Q: The target is a bacterial SnoaL-like domain-containing protein: MSQQHLVDACRKAFTGFGRNDRSDLVAALADDVVFEFSDSLPYGGAYTGKEEFLAFWAHVYKEYEYFNYDARVVVESDGYIFVPVVARAKTKTGFSMENEHLFLFKVSDGKITYGRIYADTARGRDVLEGREPRRYPKLVLS

The starting binder is a nanobody: QVQLVESGGGLVQAEGSLRLSCLVSGDGLRKNGVGWYRQAPGKQREFVARISARGNIKYADSVRGRFTISKDNSKKTLYLQMGSLQPEDTAVYYCRLLGENNYWGQGTQVTVSS

A model of the two together, with the target as the first chain:
């Protein structure tokens, strides 16, 4: 089964700083999708279904003036899609960060059934607590 | 591994009530969404109700107002209170742990006689 439309949806969702379009990704979610993020940050934990998936992002944007991604690759293998990405974000209180993320998506029957973000949660905590982390000395994926 | 064990099924007359239970191993009930699905003979398995780890509840339209999903994290048990039962509710009922992997119980039979 071709997964190219899911890869394309992920590319639209995570490519182009300030122009991330998640509409095709949301359309590809299973009704019972599970999305997870580390509970080290206030918006972490498990989110179930499309409605809670969207609520996760609303939760994030409550804290941030912007939170945008610029992915370099989208890798598909063995029913998974991996999106290593650099996030660039600024809190509503004015603190900025770069934050390396890895999105993992599991695919079944042409739908995304599971997603998870791996992130540098220490940097997320820094900006939410009013500190700016140092810029990365080198970005690995280039 | 995660284990899910349903109980509480049986034969009941139309308009009657039953309460299904599902024992969920480990921390699964607290950390995950859980739900009830059912499969009538000759039909595909269908969604009945779910409760998310965050407490949000969803029902299939066919059971809204008649069924109530709940959980008790201390007893590691998911419940489905079924009321105003009709013959169309006859099915094997499965509990399911929602997550990266699909974990299903063995099912419990509910039969509603007219």
């Amino acid at each position: 089964m071709s997964q190219q439309h899911l890869v394309d949806a992920c590319r639209k969702a995570f490519t182009g700083f300030g122009r991330n379009d998640r509409s095709d990704l949301v359309a590809a979610l299973a009704d019972d999708v599970v999305f997870e993020f580390s509970d080290s940050l206030p918006y972490g934990g498990a989110y179930t279904g499309k409605e809670e998936f969207l609520a996760f992002w609303a939760h994030v944007y409550k804290e941030y003036e912007y939170f945008n991604y610029d992915a370099r690759v989208v890798v598909e293998s063995d029913g998974y899609i991996f999106v290593p990405v650099v996030a660039r974000a600024k809190t509503k209180t004015g603190f900025s960060m770069e934050n390396e993320h890895l999105f993992l998506f599991k695919v079944s029957d042409g739908k995304i059934t599971y997603g998870r973000i791996y992130a540098d949660t220490a940097r997320g905590r820094d900006v939410l607590e009013g500190r700016e982390p140092r810029r990365y000395p080198k970005l690995v994926l280039s | 591994q995660v284990q899910l064990v349903e109980s509480g099924g049986g034969l009941v007359q139309a308009e009657g009530s039953l309460r299904l239970s599902c024992l969920v191993s480990g921390d699964g009930l607290r950390k995950n969404g859980v739900g009830w699905y059912r499969q009538a003979p000759g039909k595909q398995r269908e969604f009945v109700a779910r409760i998310s780890a965050r407490g949000n509840i969803k029902y299939a339209d066919s059971v809204r107002g008649r069924f109530t999903i709940s959980k008790d994290n201390s007893k590691k048990t998911l419940y489905l209170q079924m009321g105003s039962l009709q013959p169309e509710d006859t099915a094997v009922y499965y509990c399911r742990l929602l997550g990266e992997n699909n974990y299903w119980g063995q099912g419990t039979q509910v039969t509603v006689s007219s």

A: The structures and the effect of every substitution are inferred from predictions, not measured.

Q: In the first round, is the p.Arg96Asn + p.Gly99Leu variant predicted to be a stronger binder?

A: No, it's predicted to be far weaker. In the starting binder's CDR3, Arg96 forms a salt bridge with target Asp32, and Gly99 grazes target Val34 and Tyr114. The variant has no reliable placement. Lost charge or added bulk could be responsible. The starting design remains the template, the best so far.

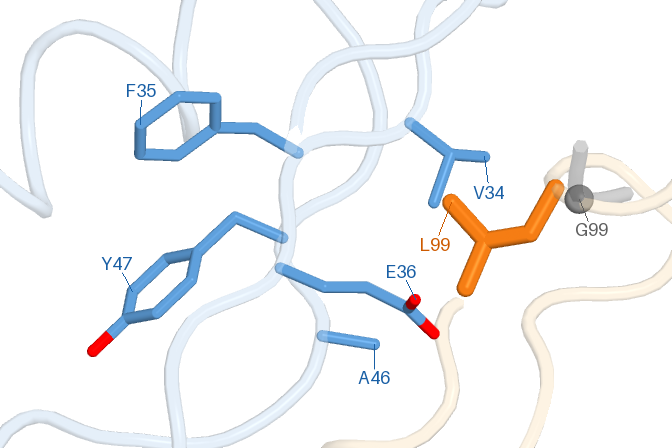
Binder p.Gly99Leu is overlaid on the earlier pose near target Val34 and Glu36, with the old side chain gray, the new one orange and target residues blue. These views use one predicted model apiece and draw its polar contacts as dashes; the text follows the consensus of the predictions, so the two can differ.

Q: Would you expect p.Arg54Asn + p.Leu98Trp to destabilise the complex?

A: Yes, it is likely to be greatly destabilised. The binder's Arg54, in CDR2, rests against target Tyr47 and Glu52, while its Leu98, in CDR3, skims target Asp32, Val34 and Thr48. No dependable pose emerges afterwards, and the two effects can't be separated.

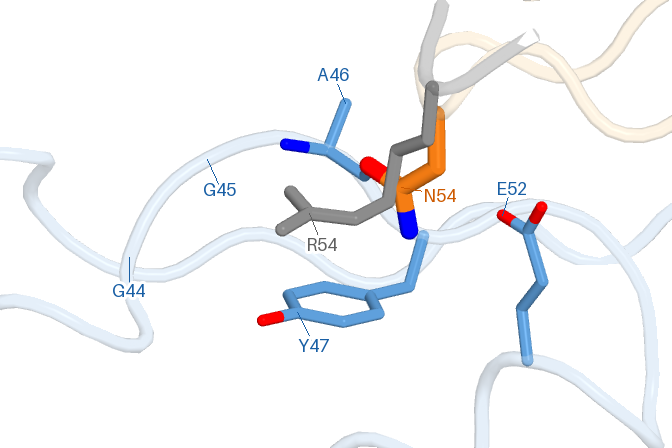
Binder p.Arg54Asn is overlaid on the earlier pose beside target Tyr47 and Glu52.

Q: Does p.Ser52Arg + p.Asn101Val enhance predicted binding?

A: No, it sharply reduces predicted binding. Binder Ser52, in CDR2, hydrogen-bonds to target Glu52, whereas Asn101, in CDR3, has no lasting contact. The variant can't be placed with confidence. Arginine complements glutamate's charge but may be too long here, and the valine could also matter.

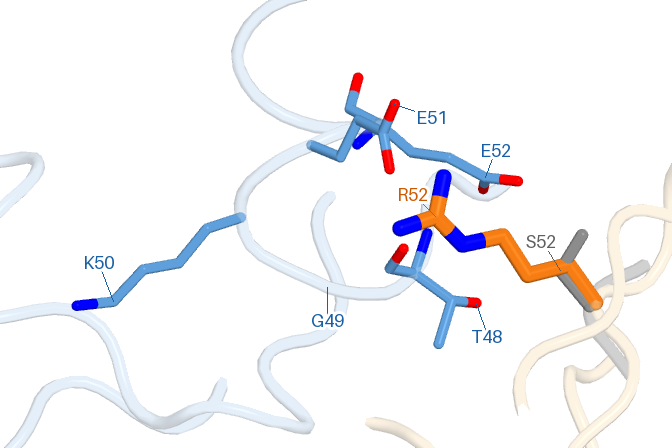
Binder p.Ser52Arg is overlaid on the earlier pose near target Thr48 and Glu52.

Q: What consequence does p.Gly99Ser have for binding?

A: Predicted binding becomes stronger, and this variant becomes the template. Like glycine, serine only brushes target Val34 and Tyr114, so the contacts don't explain the gain. It may make CDR3 less flexible.

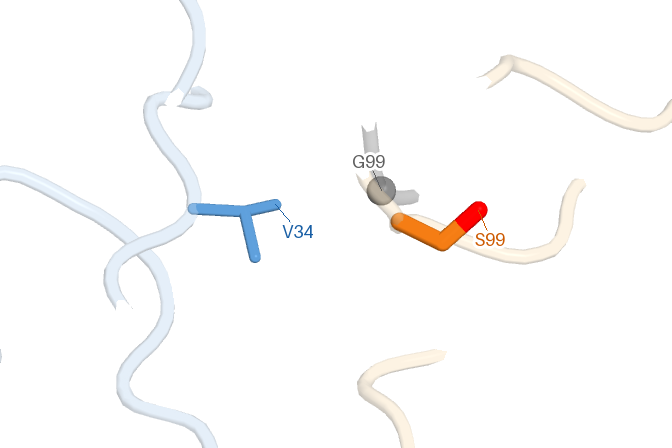
Binder p.Gly99Ser is shown beside target Val34.

Q: Will the target be bound less tightly after p.Leu29Ala + p.Leu98Phe?

A: No, more tightly, by the prediction, and both substitutions join the template. Binder Phe98 packs against target Asp32 and Thr48, which leucine hardly reaches. Position 29, in CDR1, has no consistent contact before or after. A flat ring filling the gap is a plausible explanation, though neither substitution is tested alone.

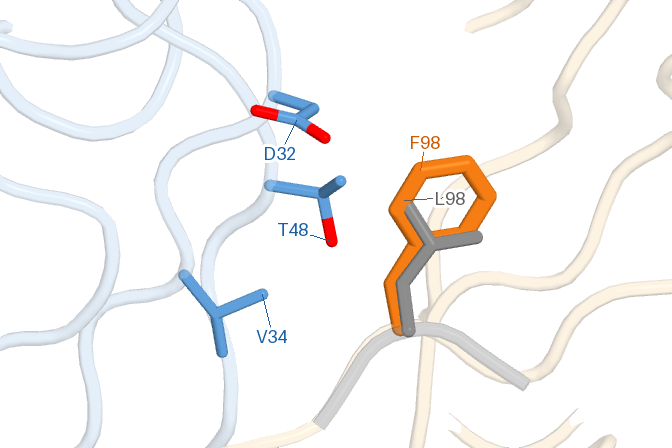
Binder p.Leu98Phe is shown with target Asp32, Val34 and Thr48.

Q: True or false: p.Glu100Phe would outperform the template in binding the target.

A: False, the two are predicted to roughly tie, so the template keeps Glu100. Either residue at this CDR3 position lies against target Tyr114 and makes a backbone hydrogen bond to target Lys106. Phenylalanine adds packing with target Tyr80 and Lys106. Binder Asn32 also gains a hydrogen bond to target Glu36, and binder Phe98 reaches target Val34, all without clear benefit.

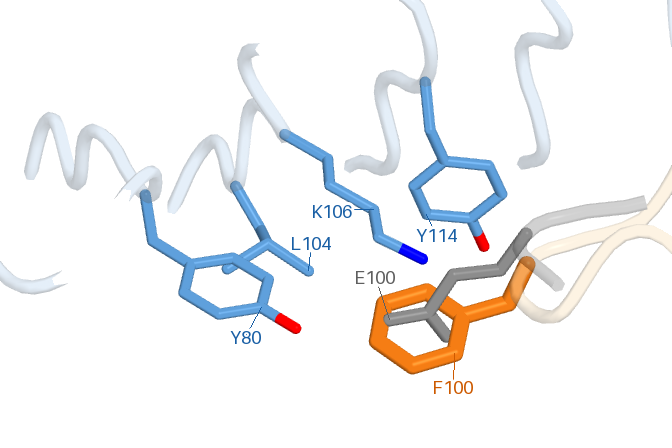
Binder p.Glu100Phe is shown among target Tyr80, Lys106 and Tyr114.

Q: Is the p.Ala53Leu + p.Ser99Gly variant a stronger binder?

A: No, it's predicted to be weaker. Leu53, in CDR2, presses on target Ala46, which alanine only grazes, and binder position 99 keeps its light contacts. Undoing the earlier serine gain probably contributes, although the leucine may have its own cost.

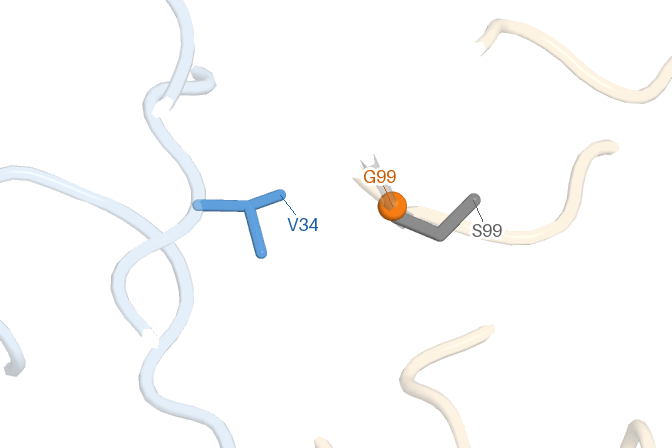
Binder p.Ser99Gly is shown beside target Val34.

Q: Would you expect p.Arg50Phe + p.Ser99Thr to destabilise the complex?

A: Yes, it is likely destabilised. Position 50, in CDR2, leans on target Thr48 with either side chain. Binder Thr99 loses the faint contact with target Tyr114, and binder Asn56 stops packing against target Glu52. This round alone can't apportion the loss.

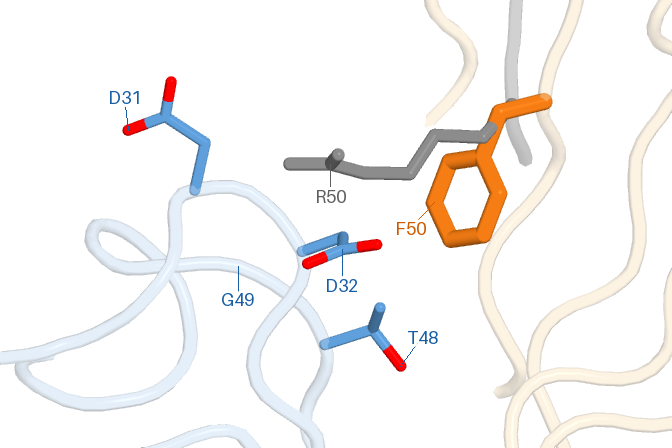
Binder p.Arg50Phe is shown with target Asp31, Asp32, Thr48 and Gly49.

Q: Does p.Asn32Trp + p.Gly33Asn enhance binding?

A: No, modelled binding falls steeply. In CDR1, Asn32 lightly touches target Glu36 and Ala46, while tryptophan finds no stable partner. Binder Asn33 hydrogen-bonds to target Thr48, which glycine just brushes. Despite that bond, the added bulk may distort the loop.

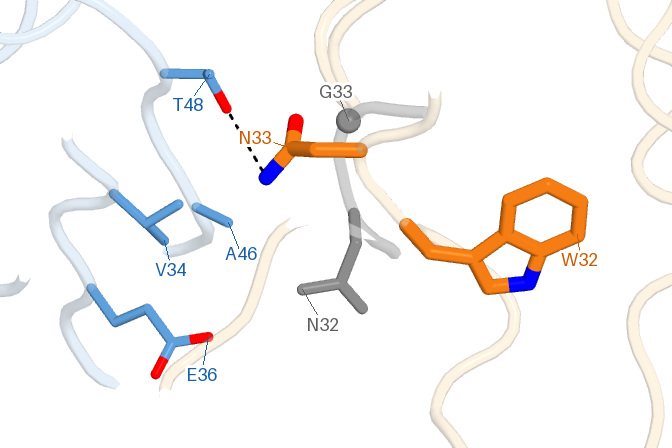
Binder p.Asn32Trp + p.Gly33Asn is shown with target Val34, Glu36, Ala46 and Thr48.

Q: What consequence does p.Gly33Gln have on its own?

A: Predicted binding becomes much weaker. The slight contact with target Thr48 gives way to a complex with no trustworthy pose. This suggests that binder position 33 has little room, or needs a backbone shape that glycine adopts easily.

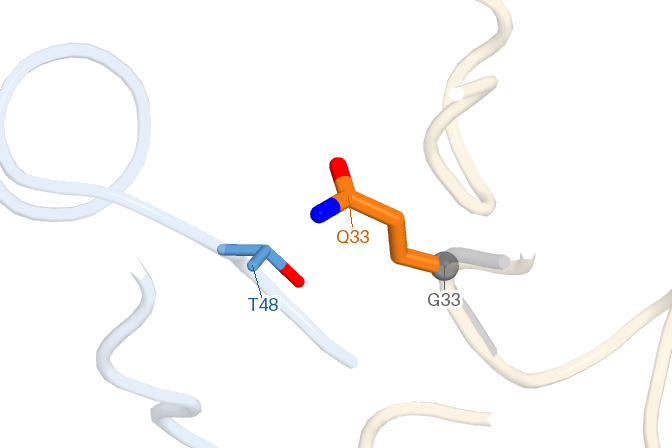
Binder p.Gly33Gln is shown beside target Thr48.

Q: Will the target be bound less tightly after p.Ser52Glu + p.Glu100Gln?

A: Yes, far less tightly, according to the prediction. The binder's new Glu52 hydrogen-bonds to target Thr48, but it replaces serine's bond to target Glu52 with a close approach between negative charges. Binder Arg54 also stops packing against that target glutamate. Repulsion is a plausible cause, though binder Gln100 loses the backbone bond to target Lys106 as well.

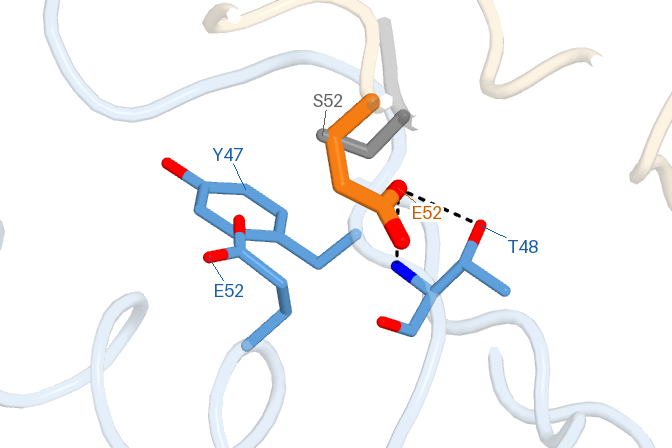
Binder p.Ser52Glu is shown with target Tyr47, Thr48 and Glu52.

Q: True or false: p.Arg96Ser + p.Glu100Tyr would outperform the template.

A: False, it is predicted to underperform badly. Binder Ser96 loses the salt bridge to target Asp32. Binder Tyr100 keeps glutamate's contacts, adds packing with target Tyr80 and Lys106, and hydrogen-bonds to that Tyr80. Since the similar phenylalanine is tolerated there, the missing salt bridge is the likelier cause.

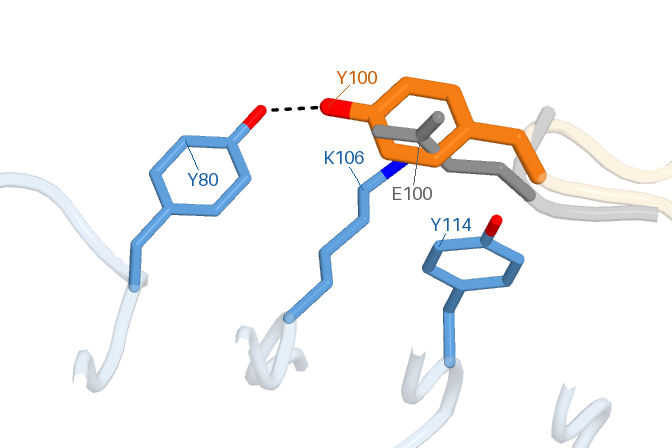
Binder p.Glu100Tyr is shown among target Tyr80, Lys106 and Tyr114.

Q: Is the p.Asn32Tyr + p.Asn102Glu variant a stronger binder?

A: Yes, it's predicted to be stronger, and both substitutions enter the template. Binder Tyr32 turns glancing contacts with target Glu36 and Ala46 into packing, and hydrogen-bonds to that glutamate. In CDR3, position 102 goes from no regular contact to placing a negative charge near target Asp32. That looks unfavourable, so tyrosine's ring and hydroxyl may supply the gain, but their effect isn't isolated.

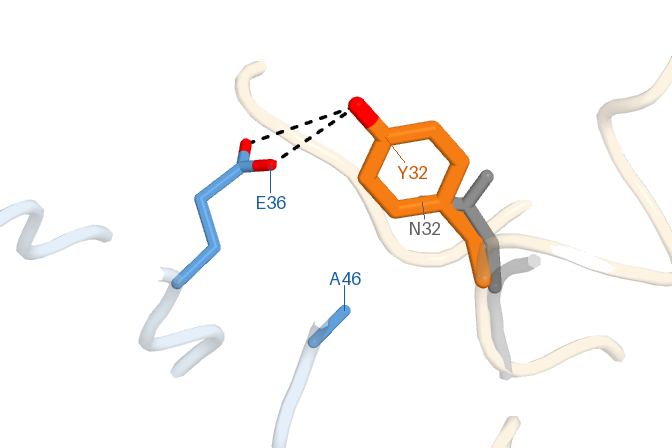
Binder p.Asn32Tyr is shown with target Glu36 and Ala46.

Q: Would you expect p.Ser99Thr alone to destabilise the complex?

A: No, stability likely stays about the same, and the template keeps Ser99. Threonine skims target Val34 and Tyr114 as serine does, while binder Glu100 gains a hydrogen bond to target Tyr80. This points to p.Arg50Phe in the earlier paired loss, although the template has since changed.

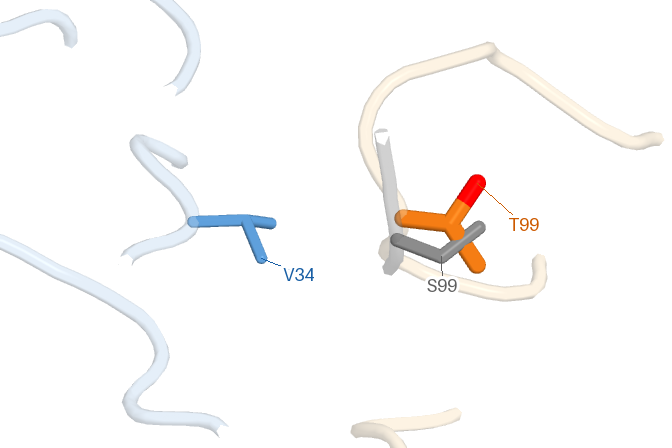
Binder p.Ser99Thr is shown beside target Val34.

Q: Does p.Arg54Leu + p.Phe98Tyr enhance binding?

A: No, predicted binding is essentially unaltered, and the template stands. Binder Leu54 gives up arginine's hydrogen bonds to target Tyr47 and the target Gly44 backbone, but still lies against target Tyr47 and Glu52. Binder Tyr98 packs like phenylalanine. Packing may matter more than those bonds at position 54, unless the substitutions offset each other.

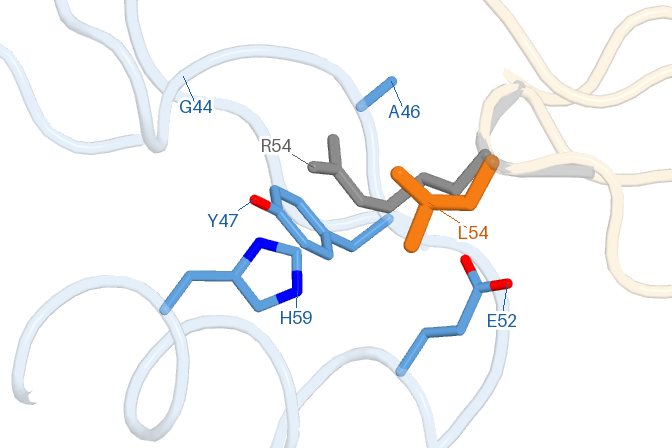
Binder p.Arg54Leu is shown with target Gly44, Tyr47 and Glu52.

Q: What consequence does p.Arg54Phe + p.Arg96His have for binding?

A: Computed binding becomes far weaker. Both binder arginines engage the target in the template, and this variant finds no convincing pose. Histidine is shorter and mostly uncharged, so it probably can't sustain the salt bridge to target Asp32. The rigid ring at binder position 54 may also fit poorly.

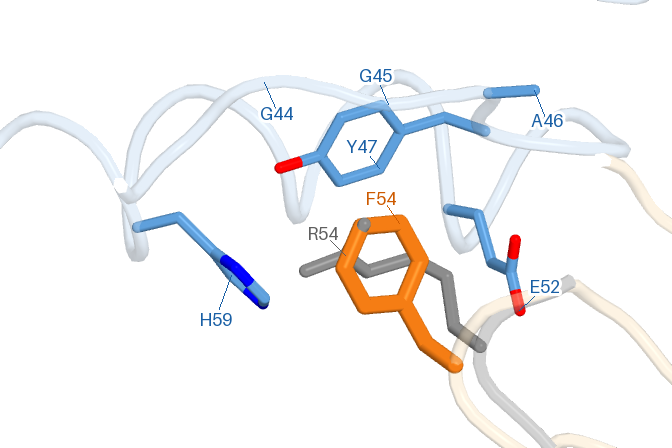
Binder p.Arg54Phe is shown with target Gly44, Tyr47 and Glu52.

Q: Will the target be bound less tightly after p.Gly33Ser?

A: Yes, less tightly in the prediction, so glycine stays. Binder Ser33 packs against target Thr48 and hydrogen-bonds to it, and binder Arg54 gains a bond to the backbone of target Ala46. However, binder Arg54 and Asn56 both lose their packing with target Glu52. Even a small side chain here may shift CDR2.

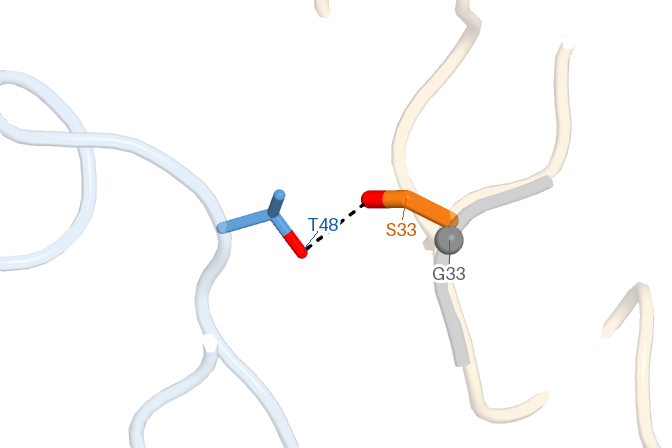
Binder p.Gly33Ser is shown beside target Thr48.

Q: Which design is best overall?

A: The design carrying p.Leu29Ala + p.Asn32Tyr + p.Leu98Phe + p.Gly99Ser + p.Asn102Glu, which is predicted to bind far better than the start: QVQLVESGGGLVQAEGSLRLSCLVSGDGARKYGVGWYRQAPGKQREFVARISARGNIKYADSVRGRFTISKDNSKKTLYLQMGSLQPEDTAVYYCRLFSENEYWGQGTQVTVSS

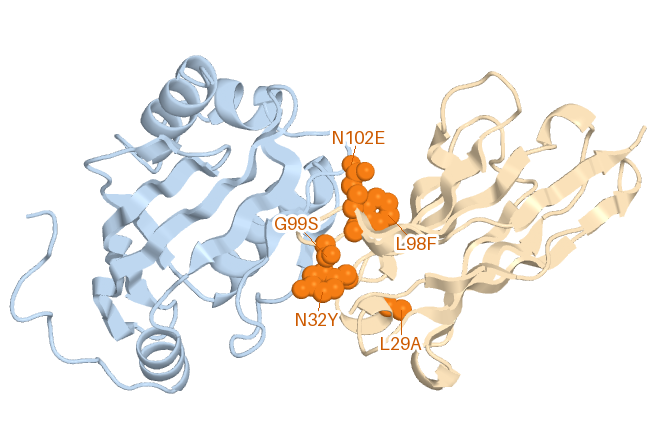
The whole final complex shows the target in pale blue and the binder in pale orange, with side chains that differ from the start as orange spheres.

Q: What does this target want from a binder?

A: The predictions favour partners for its acidic residues: binder Arg96 for a salt bridge to target Asp32, binder Ser52 and Asn56 for hydrogen bonds to target Glu52, and binder Tyr32 for one to target Glu36.

Around these, they favour packing from binder Arg50 and a phenylalanine or tyrosine at binder position 98 against target Thr48, and from arginine or leucine at binder position 54 against target Tyr47. Much of this rests on paired substitutions. Single substitutions support glycine at binder position 33 and a small polar serine or threonine at 99, while position 100 accepts glutamate or phenylalanine against target Tyr114.

The predictions argue against enlarging binder Gly33 and, less directly, against replacing binder Arg96 or putting a long, charged side chain at binder position 52. Extra contacts alone don't ensure better predicted binding, particularly when packing around target Glu52 is lost.